A protein face built from strands and loops poses a chemical problem: an antibody must cover its exposed hydrophobic side chains without stranding the polar groups between them. The target here is a blue (type 1) copper domain-containing protein from Gemmatimonadota, and the site mixes aromatic, aliphatic and polar residues.

Target sequence: MGRLLALLATIVLFAGCGGHDVSGPMAPESAAVSMPGFSFTPFTTTIVVGETVTYDFPAESHNVIFAKVTGAPADIQETTNQKVTRSFLTAGTFPYDCTIHPGMSAVVVVR

Starting antibody Fv: VH: DVQLQESGPGLVKPSQSLSLTCSVTGYSITSRSYWSWIRQFPGNKLEWMGYINYDGSTSFNPSLKSRFSITRDTSKNQFFLKLNSVTTEDTATYYCTRDHNYGRALAFWGQGTSVTVSS VL: DIQLTQTTSSLSASLGDRVTISCRASQDVDIFLNWYQQKPDGTVKLLIYYVSVLQSGVPSRFTASGSGRDYSLAISNLEQEDIATYFCQQDDSKPYTFGGGTKLEIK

In silico complex, binder last:
């Protein structure tokens, strides 16, 4: 009886990991933004309404502050070593900055 | 709070060099911005001349590259243009600017300074 | 070089009108299309960047749109302070270039 429970727990963990191939960095219901060298990469992230963007914060502290455009998601305050996700529910163009590092800017285009 | 002001001679003779200064207050030119020169000819045509970024690297309009340079003095928070071998076709109003993002979207402009090239 | 064409060099309108200023690029400029306002005294302001995003402090009666090669700026409820020349500009590829301008007059 205990050995079957251990096998089920192992199967659940493996099954949870198996869905990641569908969510590749270019494709899934979300897109990813990294922050190498005080920049946002890619500069332009294009998604469709209802999709998400995942911000991959490095050890260097950054924030994500959106321009005041109707439909922009909530700002992400100063963060390190963490992935933070934002949903975009309105079509439009949504610029954002890191206000800690002047000139560190990018944009999400939602179609 | 960011202010840009152009200064320099209003009259330059043909074949001489034009030198202009952009004085920046309220923001360090070594912060992560790009600093550009734009000129406006008689008849209102605008031309992007080039920029110097926060680390001192430059990019110029190919039409000007052999005559044109941008330098800076970080201790004075100033950047400069130099245009060699001027002709009457270089008569224009010259603006200095600060960008939003990597030399793009010129968010802040100086008042402009008029330069006439005439004998 | 990318050419930007503003076919209307000047236009006249009445206070309270809505006007539209067109800009056509010689090739697709993606999202890298901006609009500037130049007042009669020569002062220049950024109005719109990334095709449609308002610069801070710009009234909401300014709107802009476009894609590919065709872009427009619209001004609703015209006020006397809107007397200016309006320029589109691309910063997709160097050299960055401007349209020829559209002068707006209030009759």
């Amino acid at each position: 009886m205990g050995r079957l429970l251990a096998l089920l727990a192992t199967i659940v963990l493996f099954a949870g990991c198996g869905g990641h191939d569908v969510s590749g960095p270019m494709a899934p219901e979300s897109a990813a933004v990294s922050m190498p060298g005080f920049s946002f990469t890619p500069f332009t992230t294009t998604i469709v309404v209802g999709e998400t963007v995942t911000y991959d914060f490095p050890a260097e502290s950054h924030n994500v502050i959106f321009a005041k455009v109707t439909g922009a998601p909530a700002d992400i305050q100063e963060t390190t070593n963490q992935k933070v996700t934002r949903s975009f529910l309105t079509a439009g163009t949504f610029p954002y900055d890191c206000t800690i590092h002047p000139g560190m800017s990018a944009v999400v285009v939602v179609r | 709070d960011v202010q840009l002001q152009e200064s320099g001679p209003g009259l330059v003779k043909p074949s001489q060099s034009l030198s202009l200064t952009c004085s920046v207050t309220g923001y360090s030119i070594t912060s992560r911005s790009y600093w550009s020169w734009i000129r406006q000819f008689p008849g209102n045509k605008l031309e992007w001349m080039g920029y110097i970024n926060y680390d001192g690297s430059t990019s110029f309009n190919p039409s000007l590259k052999s005559r044109f340079s941008i330098t800076r003095d970080t201790s004075k928070n100033q950047f400069f243009l130099k245009l060699n071998s001027v002709t009457t076709e270089d008569t224009a109003t010259y603006y200095c600017t600060r960008d939003h993002n990597y030399g793009r979207a010129l968010a802040f402009w100086g008042q402009g300074t008029s330069v006439t090239v005439s004998s | 070089d990318i050419q930007l064409t503003q076919t209307t060099s000047s236009l006249s309108a009445s206070l309270g009108d809505r006007v539209t200023i067109s800009c056509r690029a010689s090739q697709d400029v993606d999202i890298f299309l901006n609009w500037y306002q130049q007042k009669p005294d020569g002062t220049v302001k950024l109005l719109i960047y990334y095709v449609s995003v308002l610069q801070s402090g710009v009234p909401s009666r300014f709107t802009a749109s476009g894609s590919g090669r065709d872009y427009s700026l619209a001004i609703s409820n015209l006020e006397q302070e809107d007397i200016a020349t309006y320029f589109c500009q691309q910063d997709d590829s160097k050299p960055y270039t401007f349209g020829g301008g559209t002068k707006l007059e209030i009759k």

Antibody residues are labelled HC (heavy chain) or LC (light chain) and numbered sequentially along each chain, without an antibody numbering scheme. All structures and binding outcomes here are computed predictions, not measurements. Each mutant is compared with the parent sequence, meaning the best design so far.

## HC Asp99 and Asn101

Following HC Asp99→Asn and HC Asn101→Asp, the antibody is predicted to bind much more tightly. In CDR-H3, HC position 99 makes no steady target contact before or after, while HC position 101 goes from packing against target Phe43 and Ser105 to grazing Asp97 and Ser105.

The gain appears next door, where HC Tyr102 settles against target Ala67, Pro95 and Tyr96. Meanwhile, HC Arg32 leaves target Phe38 and Gly103. Moving the charge may reshape the loop, though neither mutation can be credited alone. Both enter the parent sequence.

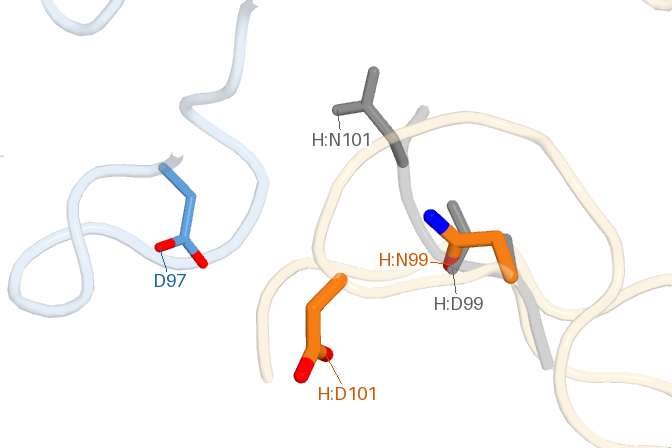
HC Asn101→Asp and Asp99→Asn near target Asp97, with the old binder overlaid on the new pose, old side chains gray, new ones orange and target residues blue. Throughout, dashed lines are the polar contacts of just the one model drawn; only those that persist from model to model count as bonds in the text.

## HC Arg32 and LC Val53

With HC Arg32→Met and LC Val53→Met, the predicted hold on the target is looser. In CDR-H1, arginine packs against target Pro102 and hydrogen-bonds to its backbone; methionine makes a backbone bond there and reaches Phe38, Gly103 and Met104. In CDR-L2, valine covers target Thr93 and Pro95, but methionine keeps only Pro95.

LC Asp30 gains a salt bridge to target Arg111, yet LC Tyr49 loses target Pro95 and LC Tyr50 loses target Phe43. That aromatic packing may matter more than the new contacts.

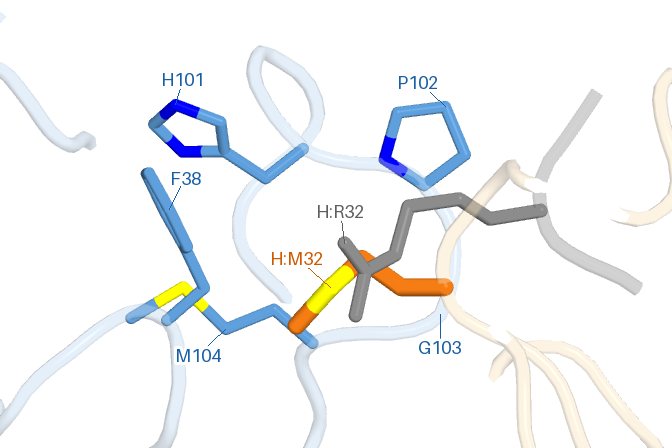
HC Arg32→Met beside target Phe38, Pro102, Gly103 and Met104.

## LC Tyr50 to arginine

LC Tyr50→Arg is predicted to make a much worse binder. The parent's CDR-L2 tyrosine lies against target Phe43 and Pro95, whereas the mutant has no reliable pose. A flexible, charged side chain plausibly suits this hydrophobic patch less well than a flat ring.

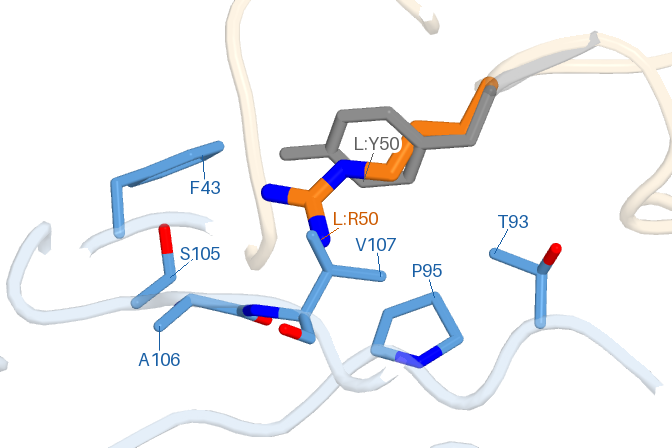
LC Tyr50→Arg overlaid on the parent's pose, near target Phe43, Pro95 and Val107.

## LC Tyr50 to lysine

After LC Tyr50→Lys, the antibody is expected to bind far more loosely. Again, no dependable pose emerges. Lysine has a long hydrocarbon stem, but that apparently cannot replace the ring against target Phe43 and Pro95, and burying its charge would be costly.

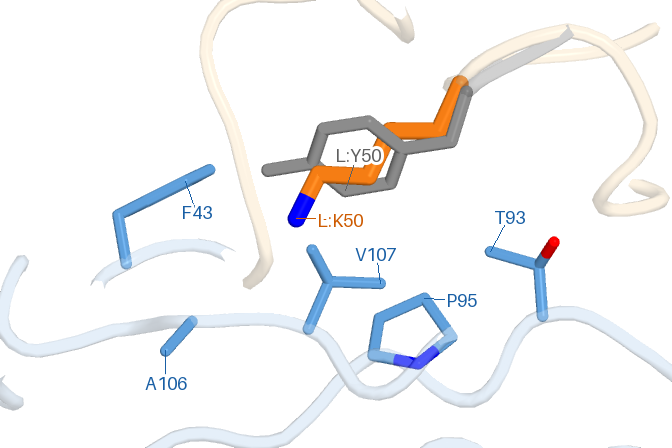
LC Tyr50→Lys overlaid on the parent's pose, near target Phe43, Pro95 and Val107.

## HC Tyr102 to alanine

With HC Tyr102→Ala, predicted binding goes down. This CDR-H3 tyrosine packs against target Ala67, Pro95, Tyr96 and Asp97, and its backbone hydrogen-bonds to Ser105. Alanine retains only Pro95 and Tyr96, suggesting that the ring's reach across the surface matters.

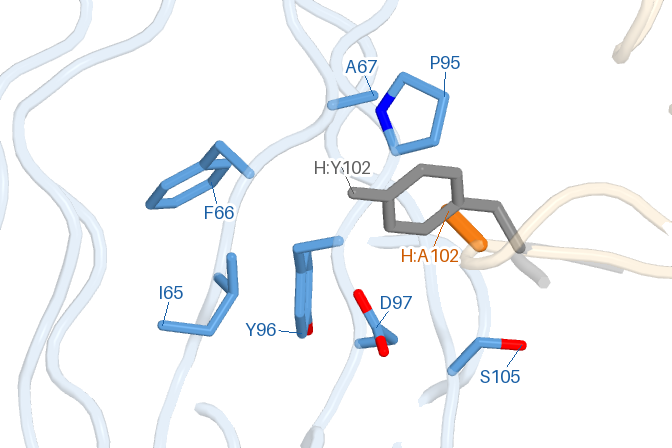
HC Tyr102→Ala among target Ala67, Pro95, Tyr96, Asp97 and Ser105.

## HC Tyr102 and Gly103

The complex with the HC Tyr102→Ile and HC Gly103→Ser mutant is predicted to be much weaker. The parent's tyrosine spreads over the surface around target Tyr96 and its glycine skims Ser105, but the mutant cannot be placed with confidence. A branched side chain may fit poorly where a ring lay, or the loop may need glycine; this pair cannot separate the two.

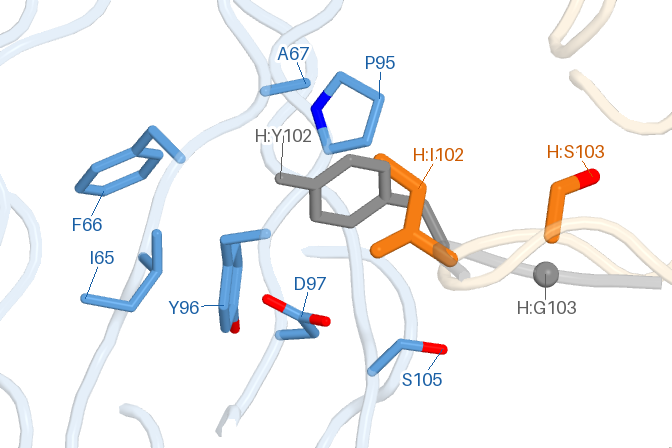
HC Tyr102→Ile and Gly103→Ser near target Ala67, Pro95, Tyr96 and Ser105.

## HC Gly103 and LC Ile31

Following HC Gly103→Glu and LC Ile31→Leu, the antibody is expected to bind far less tightly. In the parent, the glycine lightly touches target Ser105, and the CDR-L1 isoleucine brushes Thr44, Val107 and Val109. The mutant's pose is uncertain. Glutamate is the more drastic chemical change, but either mutation could be responsible.

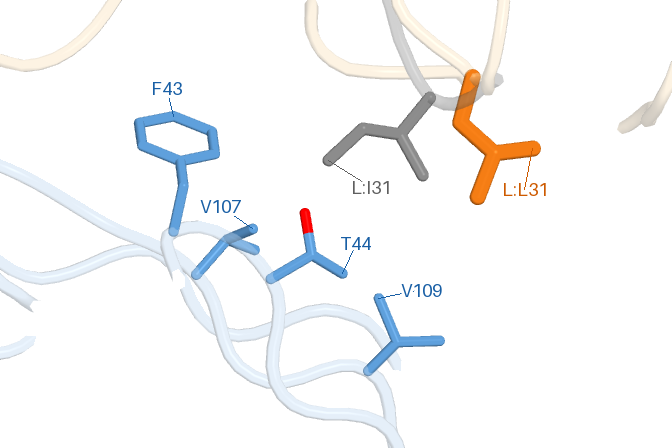
LC Ile31→Leu overlaid on the parent's pose, near target Thr44, Val107 and Val109.

## HC Gly103 alone

The change HC Gly103→Asp leaves a much looser predicted hold. Aspartate grazes target Ser105 just as glycine does, and a little packing is even gained elsewhere, so the contacts do not explain the drop. Glycine allows backbone shapes that other residues resist, and CDR-H3 may need one here, which would also fit the serine and glutamate mutants.

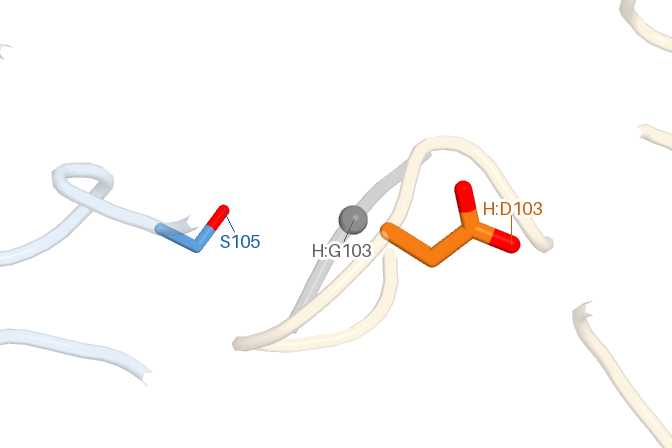
HC Gly103→Asp beside target Ser105.

## LC Ser52

LC Ser52→His is expected to give a worse binder. This CDR-L2 serine only skims target Thr93, while histidine packs against it and forms a hydrogen bond. LC Tyr50 also reaches that threonine. The contacts leave the loss unexplained, although an exposed hydrogen bond often earns little because it replaces one to water.

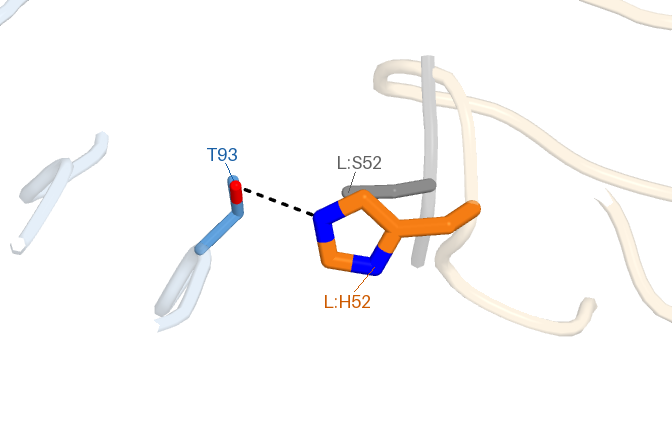
LC Ser52→His beside target Thr93.

## LC Phe32

After LC Phe32→Val, the antibody is predicted to bind more loosely. Both side chains pack against target Phe43 from CDR-L1, and HC Tyr102 gains contact with target Phe66. Valine presumably covers less of Phe43 than an aromatic partner does, so a contact can persist yet contribute less.

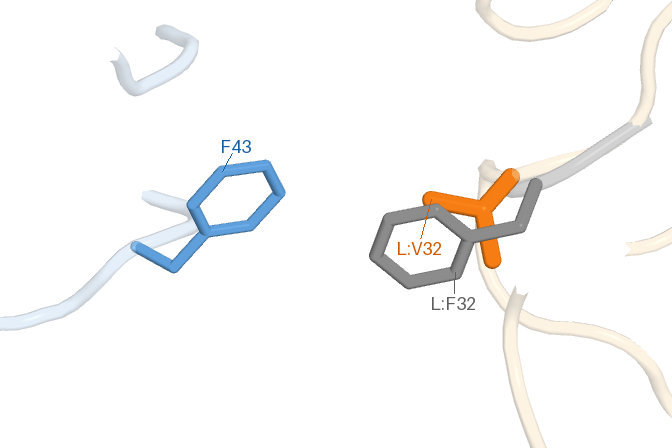
LC Phe32→Val beside target Phe43.

## HC Arg32 alone

With HC Arg32→Gly, predicted binding goes up. Glycine gives up arginine's packing and hydrogen bond at target Pro102, leaving only a glancing touch. However, HC Tyr54 in CDR-H2 now packs against that proline, and HC Tyr102 reaches target Phe66.

A long side chain here, whether arginine or methionine, may keep the aromatic rings from seating fully. The glycine joins the parent sequence.

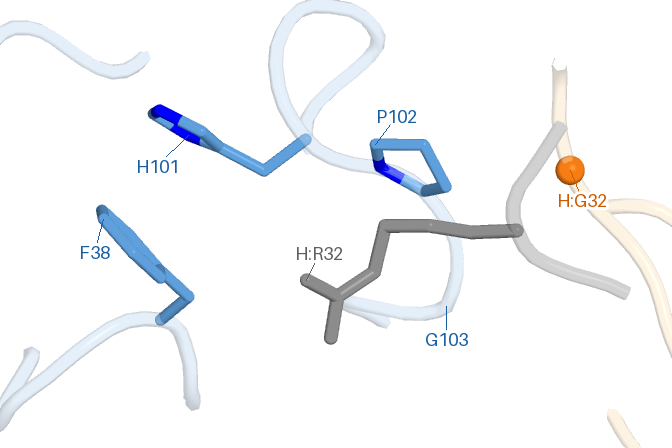
HC Arg32→Gly near target Phe38, His101, Pro102 and Gly103.

## HC Ser57 and LC Ser52

The HC Ser57→Asp and LC Ser52→Asp mutant is predicted to bind about as tightly as the parent. HC position 57, in CDR-H2, stays out of steady contact. LC Asp52 turns a light touch on target Thr93 into a hydrogen bond, and HC Tyr54 bonds to the backbone of target Pro102. These bonds may merely repay the cost of shedding water, and neither mutation is kept.

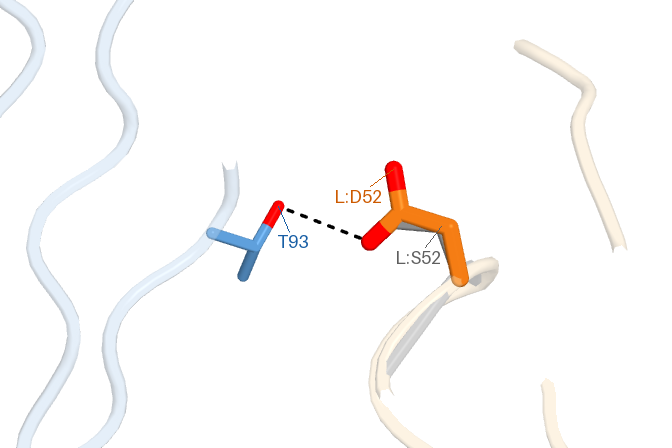
LC Ser52→Asp beside target Thr93.

## HC Tyr54 and Gly103

Following HC Tyr54→Glu and HC Gly103→Gln, predicted binding is far weaker. The parent's ring rests on target Pro102 and its glycine skims Ser105; the mutant has no trustworthy pose. Glutamate is an unlikely partner for proline, but replacing the glycine could account for the loss by itself.

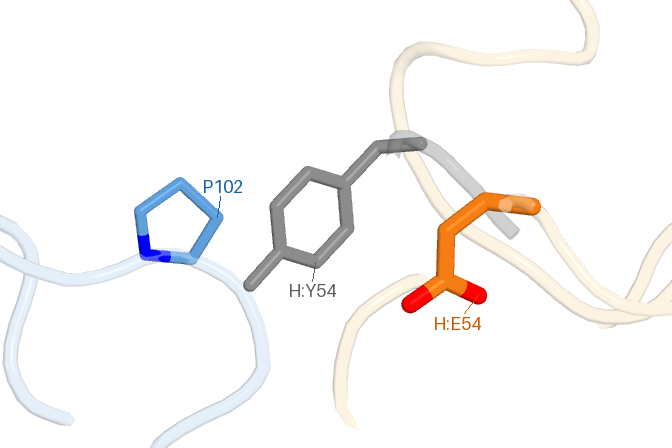
HC Tyr54→Glu beside target Pro102.

## HC Tyr102 to asparagine

Under HC Tyr102→Asn, the modelled hold becomes much looser. In the current parent, tyrosine hydrogen-bonds to the backbone of target Phe66 and packs against Phe66, Ala67, Pro95, Tyr96 and Asp97. Asparagine keeps Pro95 and hydrogen-bonds to Asp97, apparently poor compensation for so much lost coverage.

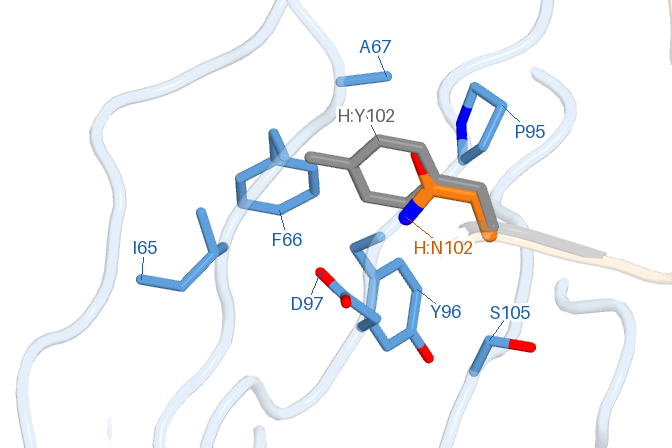
HC Tyr102→Asn among target Phe66, Ala67, Pro95, Tyr96 and Asp97.

## HC Tyr102 to arginine

HC Tyr102→Arg is predicted to be a change for the worse. Arginine keeps most of tyrosine's packing, forms a salt bridge with target Asp97 and hydrogen-bonds to the backbone of Ile65. It loses target Phe66, and LC Tyr50 slips off target Val107. Even a complementary charge seems unable to match the ring's fit.

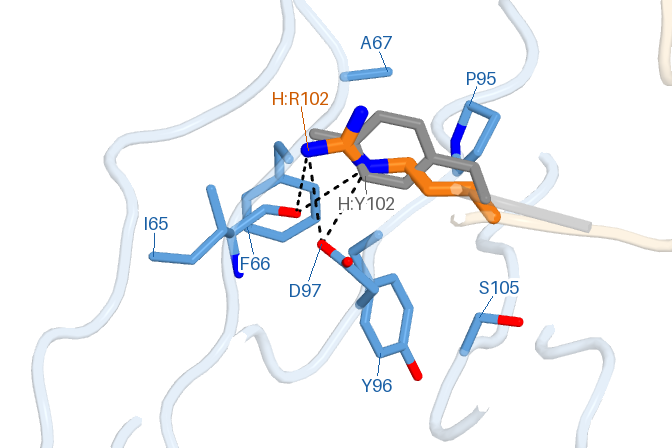
HC Tyr102→Arg among target Ile65, Phe66, Ala67, Tyr96 and Asp97.

## HC Tyr102 and LC Asp30

After HC Tyr102→Trp and LC Asp30→Lys, the antibody is expected to bind much more loosely. The parent's tyrosine bonds to the backbone of target Phe66 and its CDR-L1 aspartate grazes Thr44, while the mutant finds no convincing pose. Tryptophan is bulkier and lacks the hydroxyl, but the simultaneous charge reversal prevents a verdict on it alone.

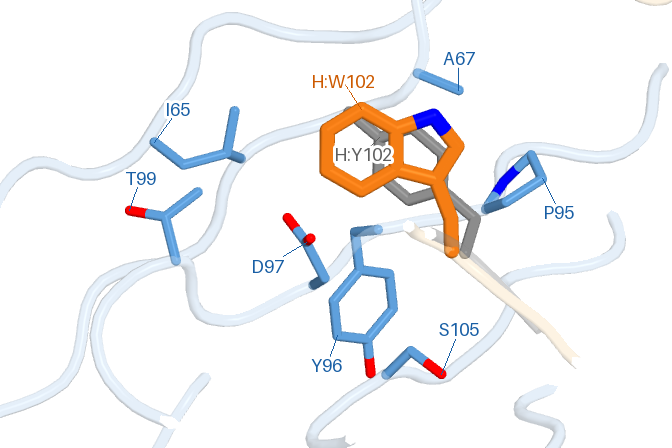
HC Tyr102→Trp overlaid on the parent's pose, near target Ala67, Pro95, Tyr96 and Asp97.

## HC Asp101 and LC Val53

With HC Asp101→Gln and LC Val53→Thr, predicted binding falls sharply. Glutamine packs against and hydrogen-bonds to target Asp97, which aspartate only brushes. Threonine, however, abandons valine's packing on target Thr93 and Pro95 and just grazes Val69.

Despite some new packing elsewhere, HC Tyr54 loses target Pro102, HC Tyr102 loses target Phe66, and LC Tyr49 loses target Pro95. The interface seems to shift, and either mutation could be the cause.

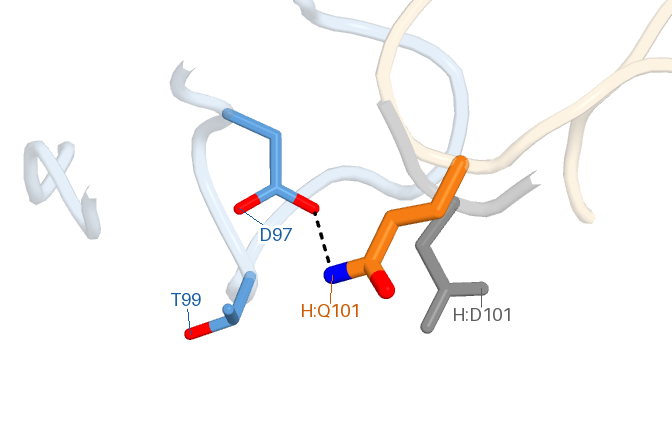
HC Asp101→Gln near target Asp97 and Thr99.

## The resulting antibody

The best design carries HC Arg32→Gly, HC Asp99→Asn and HC Asn101→Asp. It is predicted to bind far better than the starting antibody, with a confidently modelled interface.

Final sequence: VH: DVQLQESGPGLVKPSQSLSLTCSVTGYSITSGSYWSWIRQFPGNKLEWMGYINYDGSTSFNPSLKSRFSITRDTSKNQFFLKLNSVTTEDTATYYCTRNHDYGRALAFWGQGTSVTVSS VL: DIQLTQTTSSLSASLGDRVTISCRASQDVDIFLNWYQQKPDGTVKLLIYYVSVLQSGVPSRFTASGSGRDYSLAISNLEQEDIATYFCQQDDSKPYTFGGGTKLEIK

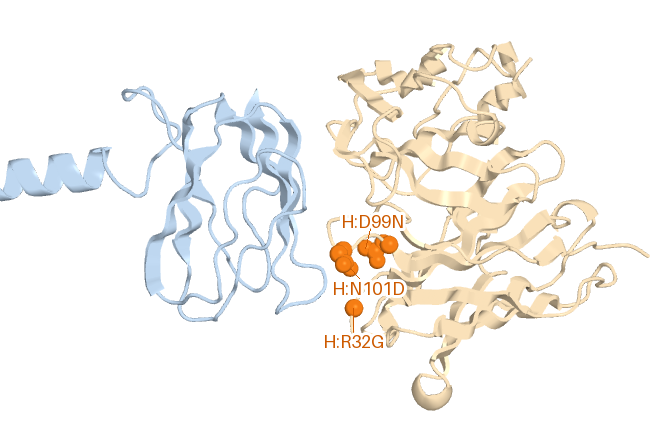
The final complex, with the target pale blue, the antibody pale orange and side chains that differ from the start as orange spheres.

## What this target wants

The predictions favor aromatic rings over the target's hydrophobic patches. HC Tyr102 spans target Phe66, Ala67, Pro95, Tyr96 and Asp97, while LC Tyr50 covers target Phe43, Pro95 and Val107, and LC Phe32 also meets that phenylalanine. Support comes from HC Tyr54 on target Pro102, framework LC Tyr49 on target Pro95, LC Val53 on target Thr93 and Pro95, and LC Ile31 on target Val107, though none of these is tested alone.

Around those contacts, the predictions favor glycine at HC positions 32 and 103, and HC Asn99 and Asp101 as a pair. They argue against positive charge at LC position 50, smaller or charged replacements for HC Tyr102, a long side chain at HC position 32, and giving up ring packing for an extra hydrogen bond or salt bridge.